Scientist: The target is a bacterial ABM domain-containing protein: MSGQQVTVTARLKVKQGLEDRLREEFEPVIALTRSEDGCINYDLHQSIEDPSLFLLHENWASQAILDLHLQQPYIRALGAKAEEFLVEPPEVKLWQQIVNN

The starting nanobody, numbered sequentially, is: QVQLVETGGGLVQPGGSLKLSCAASGSIDSHNIMGWYRQAPGKQRELVATMSSGGTIYSEDSVKGRFTISRDNAKNTVYLQMNSLKPEDTAVYYCNAFERLSFFPEYWGQGTQVTVSS

The predicted pose of the binder on its target:
């Protein structure tokens, strides 16, 4: 049976001057990720106040589906290049929506 | 500090079987993904199969049905049962691990040789 939906936030701090590099690296990843079964959304944001700061906001149908996403070769390939354009490892947090109705 | 130690490689005839084992020593987060890559001479390292601590498996199409990944979370150990081996499976097999919530760094073993030859 499917598990509970999970929300992910990933905070990405880009090295000075490599903001366009991050956008270029993520463009194909966004398209591929959005096509995965169980990806509800996968949205990249840039901070209005700090152009070097980016946020991925994601929702996945279950923890198992998120785990499958993290194992995709194109995600692993992106991760292997991340030190070239990120100041530090992404800060990744998992959330469960609190439903108030 | 995480160290990965592979065992189980060797020489086998086509059609044979081998079971690889990889144990993680040190402190690895209980939410991790472990698995296997391989590198044949003159080729780039490629993913073979990985498995999350929650049991989610990813494997390359060319090994599906022949290779089975499993793990023992209490021992932080991942296994690769390789059946119906072919000469094209000849490679150094590397254990890989990463922690899901930290995403980086990645950990790599030193590799174990698998040779399929008559």
């Amino acid at each position: 049976m499917s598990g509970q939906q999970v929300t992910v936030t990933a905070r990405l701090k880009v090295k000075q001057g490599l903001e366009d590099r991050l956008r270029e690296e993520f463009e194909p990843v966004i398209a591929l990720t959005r096509s995965e079964d169980g990806c509800i959304n996968y949205d990249l944001h840039q901070s209005i106040e700090d152009p070097s700061l980016f946020l991925l906001h994601e929702n996945w149908a279950s923890q198992a589906i998120l785990d499958l996403h993290l194992q995709q070769p194109y995600i692993r390939a992106l991760g292997a290049k991340a030190e070239e354009f990120l100041v530090e490892p992404p800060e990744v947090k998992l959330w469960q929506q609190i439903v108030n109705n | 500090q995480v160290q990965l130690v592979e065992t189980g490689g060797g020489l086998v005839q086509p059609g044979g079987s081998l079971k690889l084992s990889c144990a993680a020593s040190g402190s690895i987060d209980s939410h991790n993904i472990m698995g296997w890559y391989r590198q044949a001479p003159g080729k780039q390292r490629e993913l073979v199969a990985t498995m999350s601590s929650g049991g989610t498996i990813y494997s390359e199409d060319s090994v599906k049905g022949r290779f089975t990944i499993s793990r023992d979370n209490a021992k932080n150990t991942v296994y690769l049962q390789m059946n119906s081996l072919k000469p094209e499976d000849t490679a150094v097999y590397y254990c890989n691990a990463f922690e899901r919530l930290s995403f980086f760094p990645e950990y790599w073993g030193q590799g174990t040789q698998v040779t399929v030859s008559s």

Colleague: All structures and outcomes here are a model's predictions, plausible but unconfirmed by measurement.

Scientist: The first mutant changes F to E at position 104, in the binder's CDR3, where the ring touches target A82, P89 and P90. What happens?

Colleague: It is predicted to weaken binding, so the starting design remains the incumbent. The glutamate still touches target P89 but sits near E83, probably trading nonpolar contact for charge repulsion.

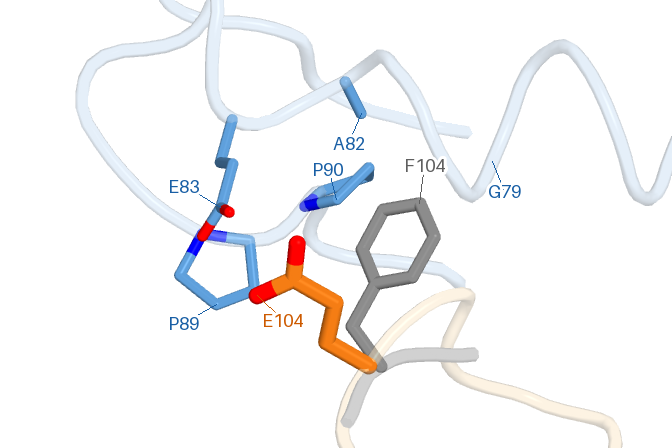
F to E at position 104, old side chain gray and new orange, with target residues including A82, E83 and P89 in blue. Here and below, any dashes link polar atoms that lie close in one sampled model; the text follows the consensus of the predictions, so the two can differ.

Scientist: What about Y to L at position 58 with F to L at position 103? In CDR2, Y58 meets target L68, Q71 and P73; in CDR3, F103 meets target L70.

Colleague: The pair is predicted to stabilize the complex and becomes the incumbent. L58 touches target L68, Q71 and Q72, while L103 reaches target G79, A82 and P90 and makes a backbone hydrogen bond to R76. CDR3 may fit better, but this mutant cannot separate the substitutions.

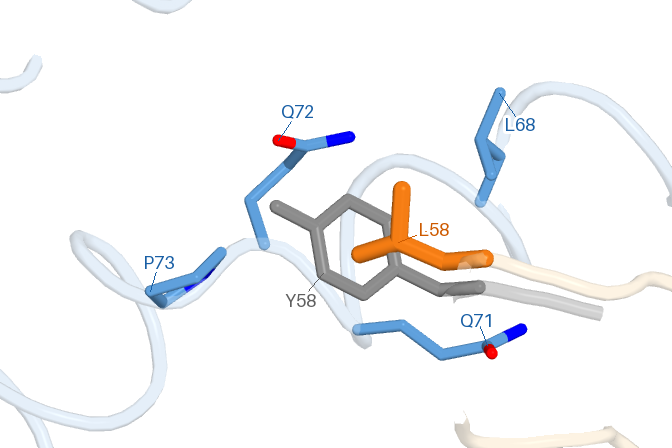
Y to L at position 58, beside target L68, Q71, Q72 and P73.

Scientist: And L to I at position 58, against target L68, Q71 and Q72?

Colleague: Predicted binding weakens sharply, so leucine stays. Isoleucine loses target Q72, and contacts elsewhere with target Q71, G79 and L94 disappear. Branching next to the backbone may fit poorly here.

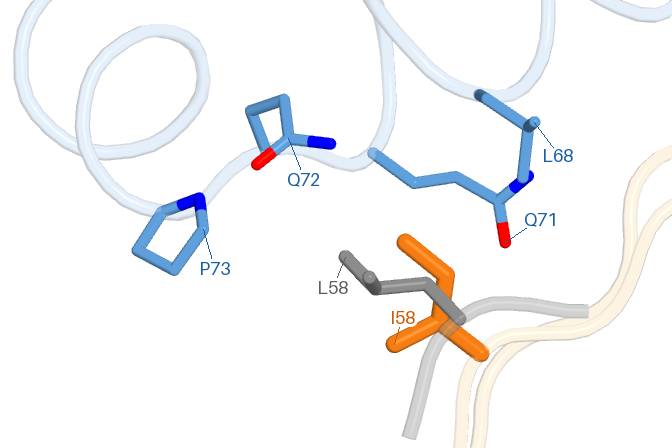
L to I at position 58, with target L68, Q71, Q72 and P73.

Scientist: Binder T50, in CDR2, touches and hydrogen-bonds to target Q71. What does T to I at position 50 do?

Colleague: It is predicted to destabilize the complex greatly and is dropped. No reliable bound arrangement emerges, so the new contacts are unknown, though losing the hydroxyl is a plausible cause.

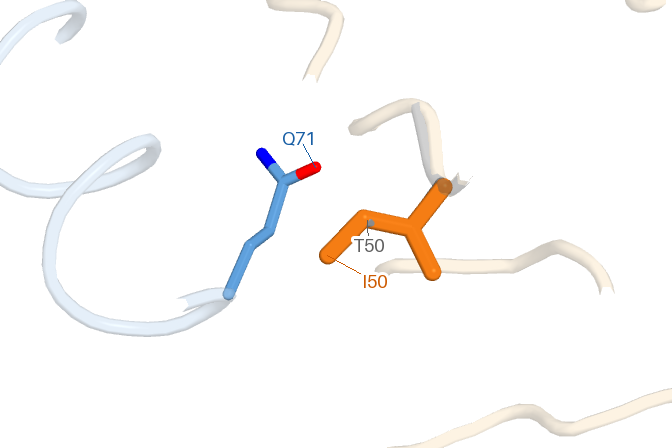
T to I at position 50, overlaid on the earlier design's pose beside target Q71.

Scientist: In this incumbent, F104 contacts target A82, E83, E88 and P89. How does F to E at position 104 fare here?

Colleague: It is predicted to weaken binding severely, and phenylalanine stays. The glutamate loses the ring's contacts and again lies near target E83, suggesting the same repulsion.

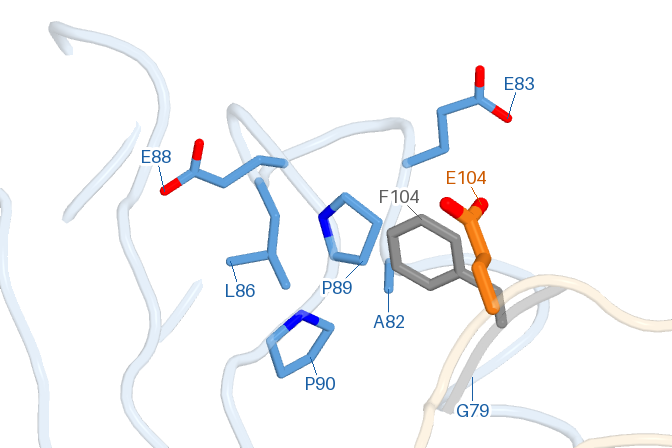
F to E at position 104, near target A82, E83, E88 and P89.

Scientist: In CDR3, E106 forms a salt bridge with target R76. What about E to D at position 106?

Colleague: This is predicted to strengthen binding and is carried forward. The bridge persists, binder F98 gains target Q71, and binder L103 exchanges target G79 and P90 for L70 and V92. The shorter acid may let the loop settle more favorably.

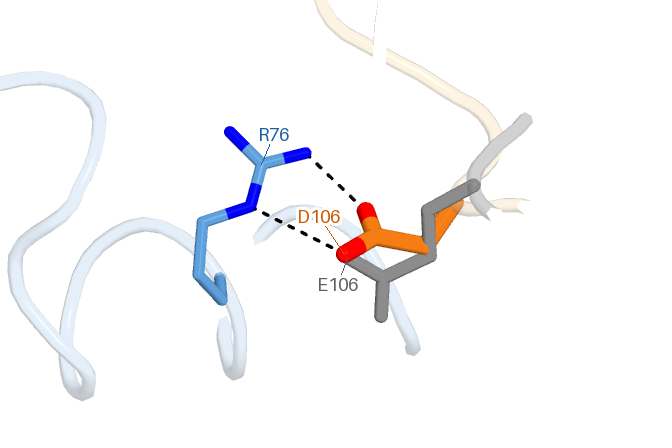
E to D at position 106, with target R76.

Scientist: Next is R to K at position 100. This CDR3 arginine pairs with target D67 and touches L70 and L94.

Colleague: Lysine is predicted to stabilize the complex, giving a new incumbent. It keeps the salt bridge and target L70, leaves L94, and adds a hydrogen bond to target Q63. Gaining that partner while retaining the charge probably helps.

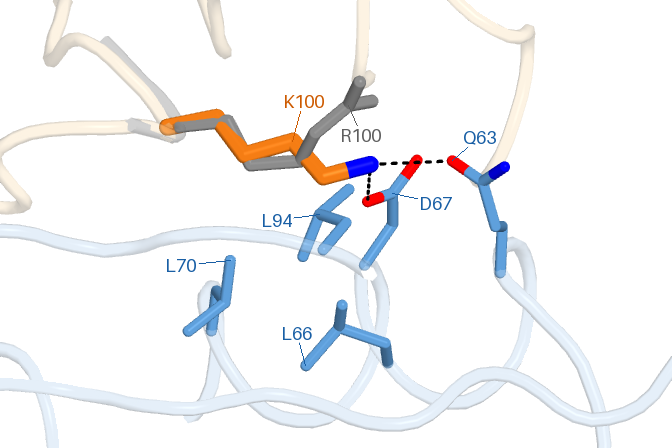
R to K at position 100, among target Q63, D67, L70 and L94.

Scientist: Suppose L to F at position 101 comes with F to E at position 104. Binder L101 shares a backbone hydrogen bond with target V92, and F104 rests against target A82, L86, P89 and P90.

Colleague: Together they are predicted to destabilize the complex greatly, so neither is kept. F101 touches target L66, L70 and L94, but E104 has no lasting partner. The earlier glutamate mutants make E104 the likely cause; F101's own effect is unknown.

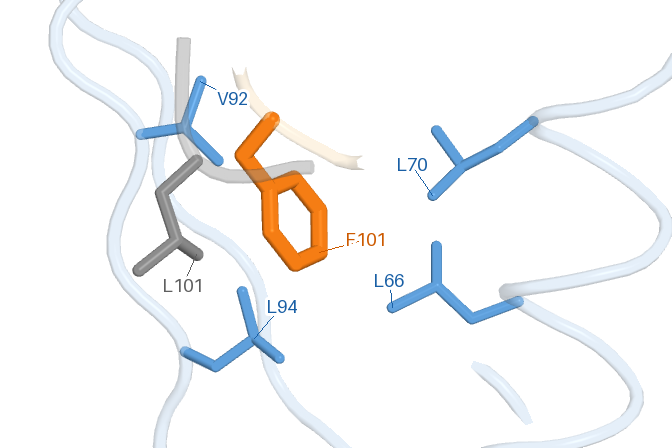
L to F at position 101, with target L66, L70, V92 and L94.

Scientist: Binder L58 now touches target L68, Q71 and Q72, with a backbone hydrogen bond to Q71. What about L to Y at position 58?

Colleague: Predicted binding is essentially unchanged, and the incumbent stands. Tyrosine touches those residues plus target P73, and binder M51 regains a backbone hydrogen bond to Q71. This hints that L103 drove the earlier paired gain, although the surrounding sequence has since changed.

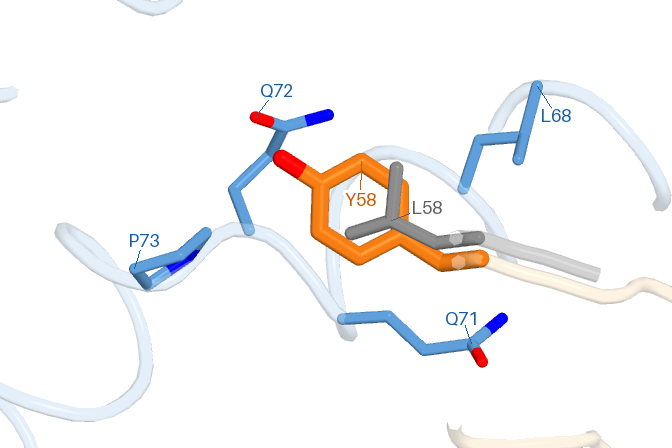
L to Y at position 58, beside target L68, Q71, Q72 and P73.

Scientist: And F to W at position 104, on the patch of target A82, L86, P89 and P90?

Colleague: The complex is predicted to be about equally stable, so phenylalanine remains. Tryptophan keeps those contacts except L86. The patch seems to accept a larger ring without rewarding it.

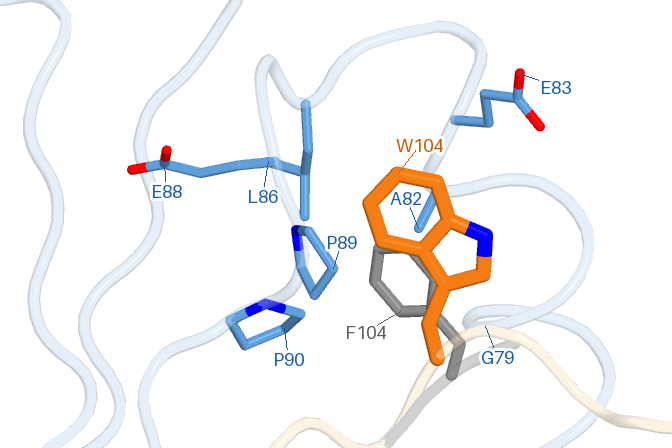
F to W at position 104, near target A82, L86, P89 and P90.

Scientist: Take F to Y at position 98 with S to D at position 102. In CDR3, F98 contacts target L70, Q71 and R76, while S102 only grazes target P89 and P90.

Colleague: The combination is predicted to weaken binding markedly and is set aside. Y98 keeps target R76 and hydrogen-bonds to the backbone of L70, while D102 just brushes target P89. Binder L58 and L101 lose their backbone hydrogen bonds. Added polarity may unsettle the fit, but neither substitution can be blamed alone.

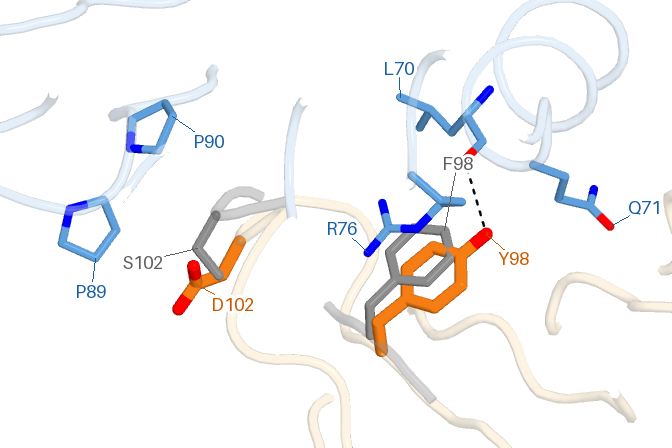
F to Y at position 98 and S to D at position 102, with target L70, Q71, R76, P89 and P90.

Scientist: In CDR2, M51 has only marginal contact with target Q71. What follows from M to N at position 51?

Colleague: It is predicted to destabilize the complex, so methionine stays. Asparagine makes no persistent target contact, and binder L58 loses target Q72 and its backbone bond to Q71. Direct contacts explain little; methionine may support the loop's shape.

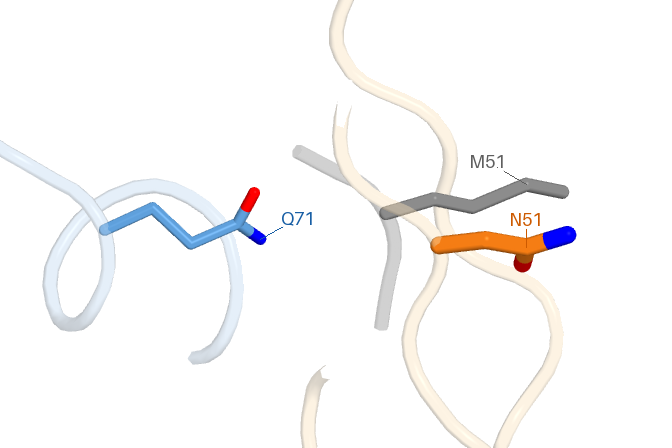
M to N at position 51, with target Q71.

Scientist: What about T to V at position 50, where threonine hydrogen-bonds to target Q71?

Colleague: Much weaker binding is predicted, and threonine is retained. Valine still touches Q71 but cannot hydrogen-bond to it, and the backbone bonds from binder T56 and L58 vanish too. New bonds from binder Y37 and N96 to target R76 do not compensate. Since valine nearly matches threonine's shape, the hydroxyl probably matters, consistent with the isoleucine mutant.

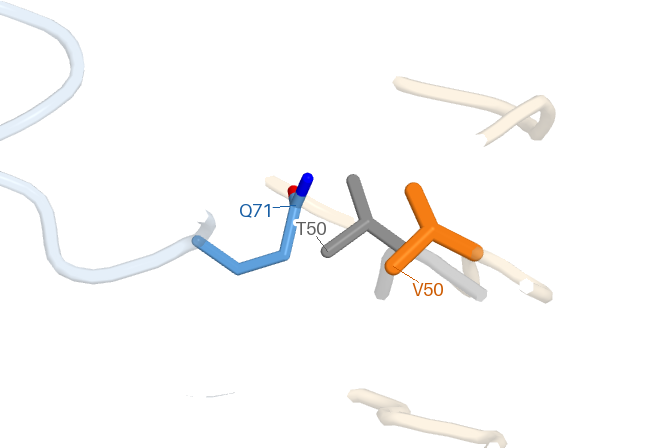
T to V at position 50, beside target Q71.

Scientist: In CDR2, S52 touches and hydrogen-bonds to target D67. How does S to D at position 52 do?

Colleague: Aspartate is predicted to destabilize the complex severely and is discarded. It puts a negative charge beside target D67, probably replacing a hydrogen bond with repulsion.

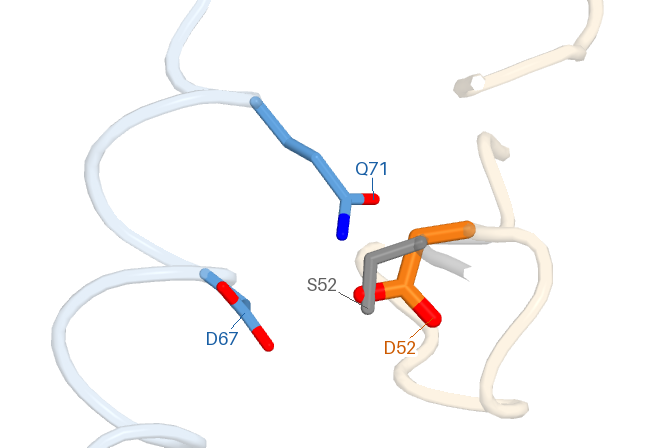
S to D at position 52, with target D67 and Q71.

Scientist: And L to G at position 58, where leucine lies against target L68, Q71 and Q72?

Colleague: That is predicted to weaken binding, so the incumbent holds. Glycine maintains no target contact, and binder T56 loses its backbone bond to Q71. This position seems to need bulk, provided the shape fits.

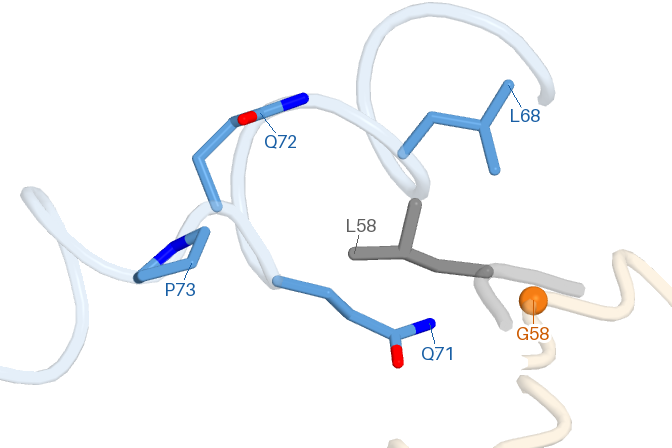
L to G at position 58, near target L68, Q71, Q72 and P73.

Scientist: What about S to F at position 52, replacing the serine bonded to target D67?

Colleague: It is predicted to weaken binding greatly, and serine stays. The binder cannot be placed reliably, so there are no contacts to interpret. The ring lacks a hydroxyl and may crowd the target helix.

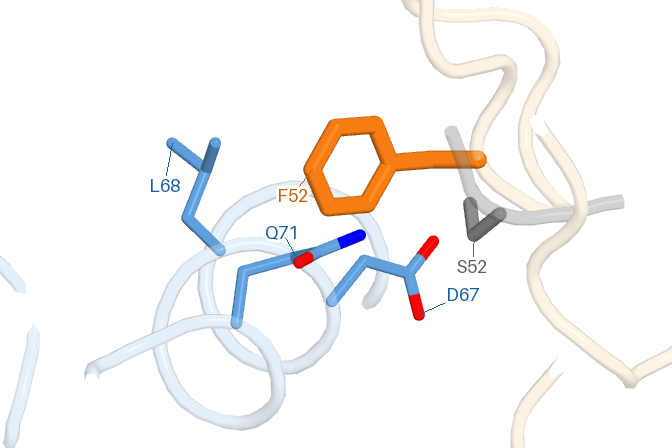
S to F at position 52, with target D67, L68 and Q71.

Scientist: Which design is best overall?

Colleague: The incumbent carrying Y to L at position 58, R to K at position 100, F to L at position 103 and E to D at position 106. Its interface is confidently modelled, and it is predicted to bind far more strongly than the start.

Its sequence is: QVQLVETGGGLVQPGGSLKLSCAASGSIDSHNIMGWYRQAPGKQRELVATMSSGGTILSEDSVKGRFTISRDNAKNTVYLQMNSLKPEDTAVYYCNAFEKLSLFPDYWGQGTQVTVSS

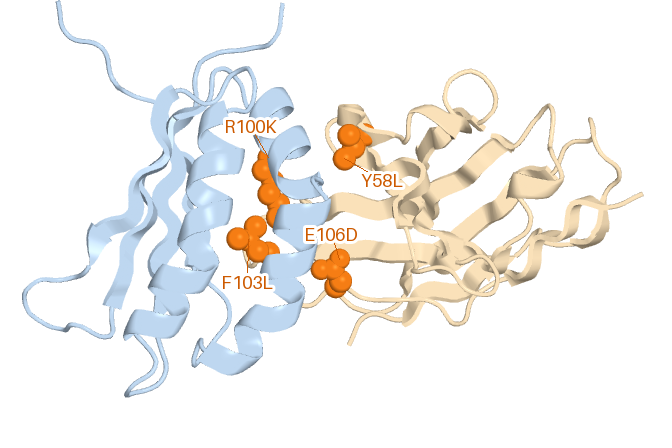
The final complex, target pale blue and binder pale orange, with side chains that differ from the start as orange spheres.

Scientist: So what does this target want from a binder?

Colleague: In CDR2, the predictions favor small hydroxyl side chains: T50 for target Q71 and S52 for target D67. They also favor keeping binder M51, with leucine or tyrosine at 58.

In CDR3, they favor lysine at 100 for target D67 and Q63, aspartate at 106 for target R76, and an aromatic ring at 104 against target A82, P89 and P90. Binder F98 and L103 supply nonpolar contact around target L70, though neither is varied alone.

They disfavor acids at 52 and 104, which face target acids, as well as a bulky ring at 52, loss of the hydroxyl at 50, asparagine at 51, and isoleucine or glycine at 58.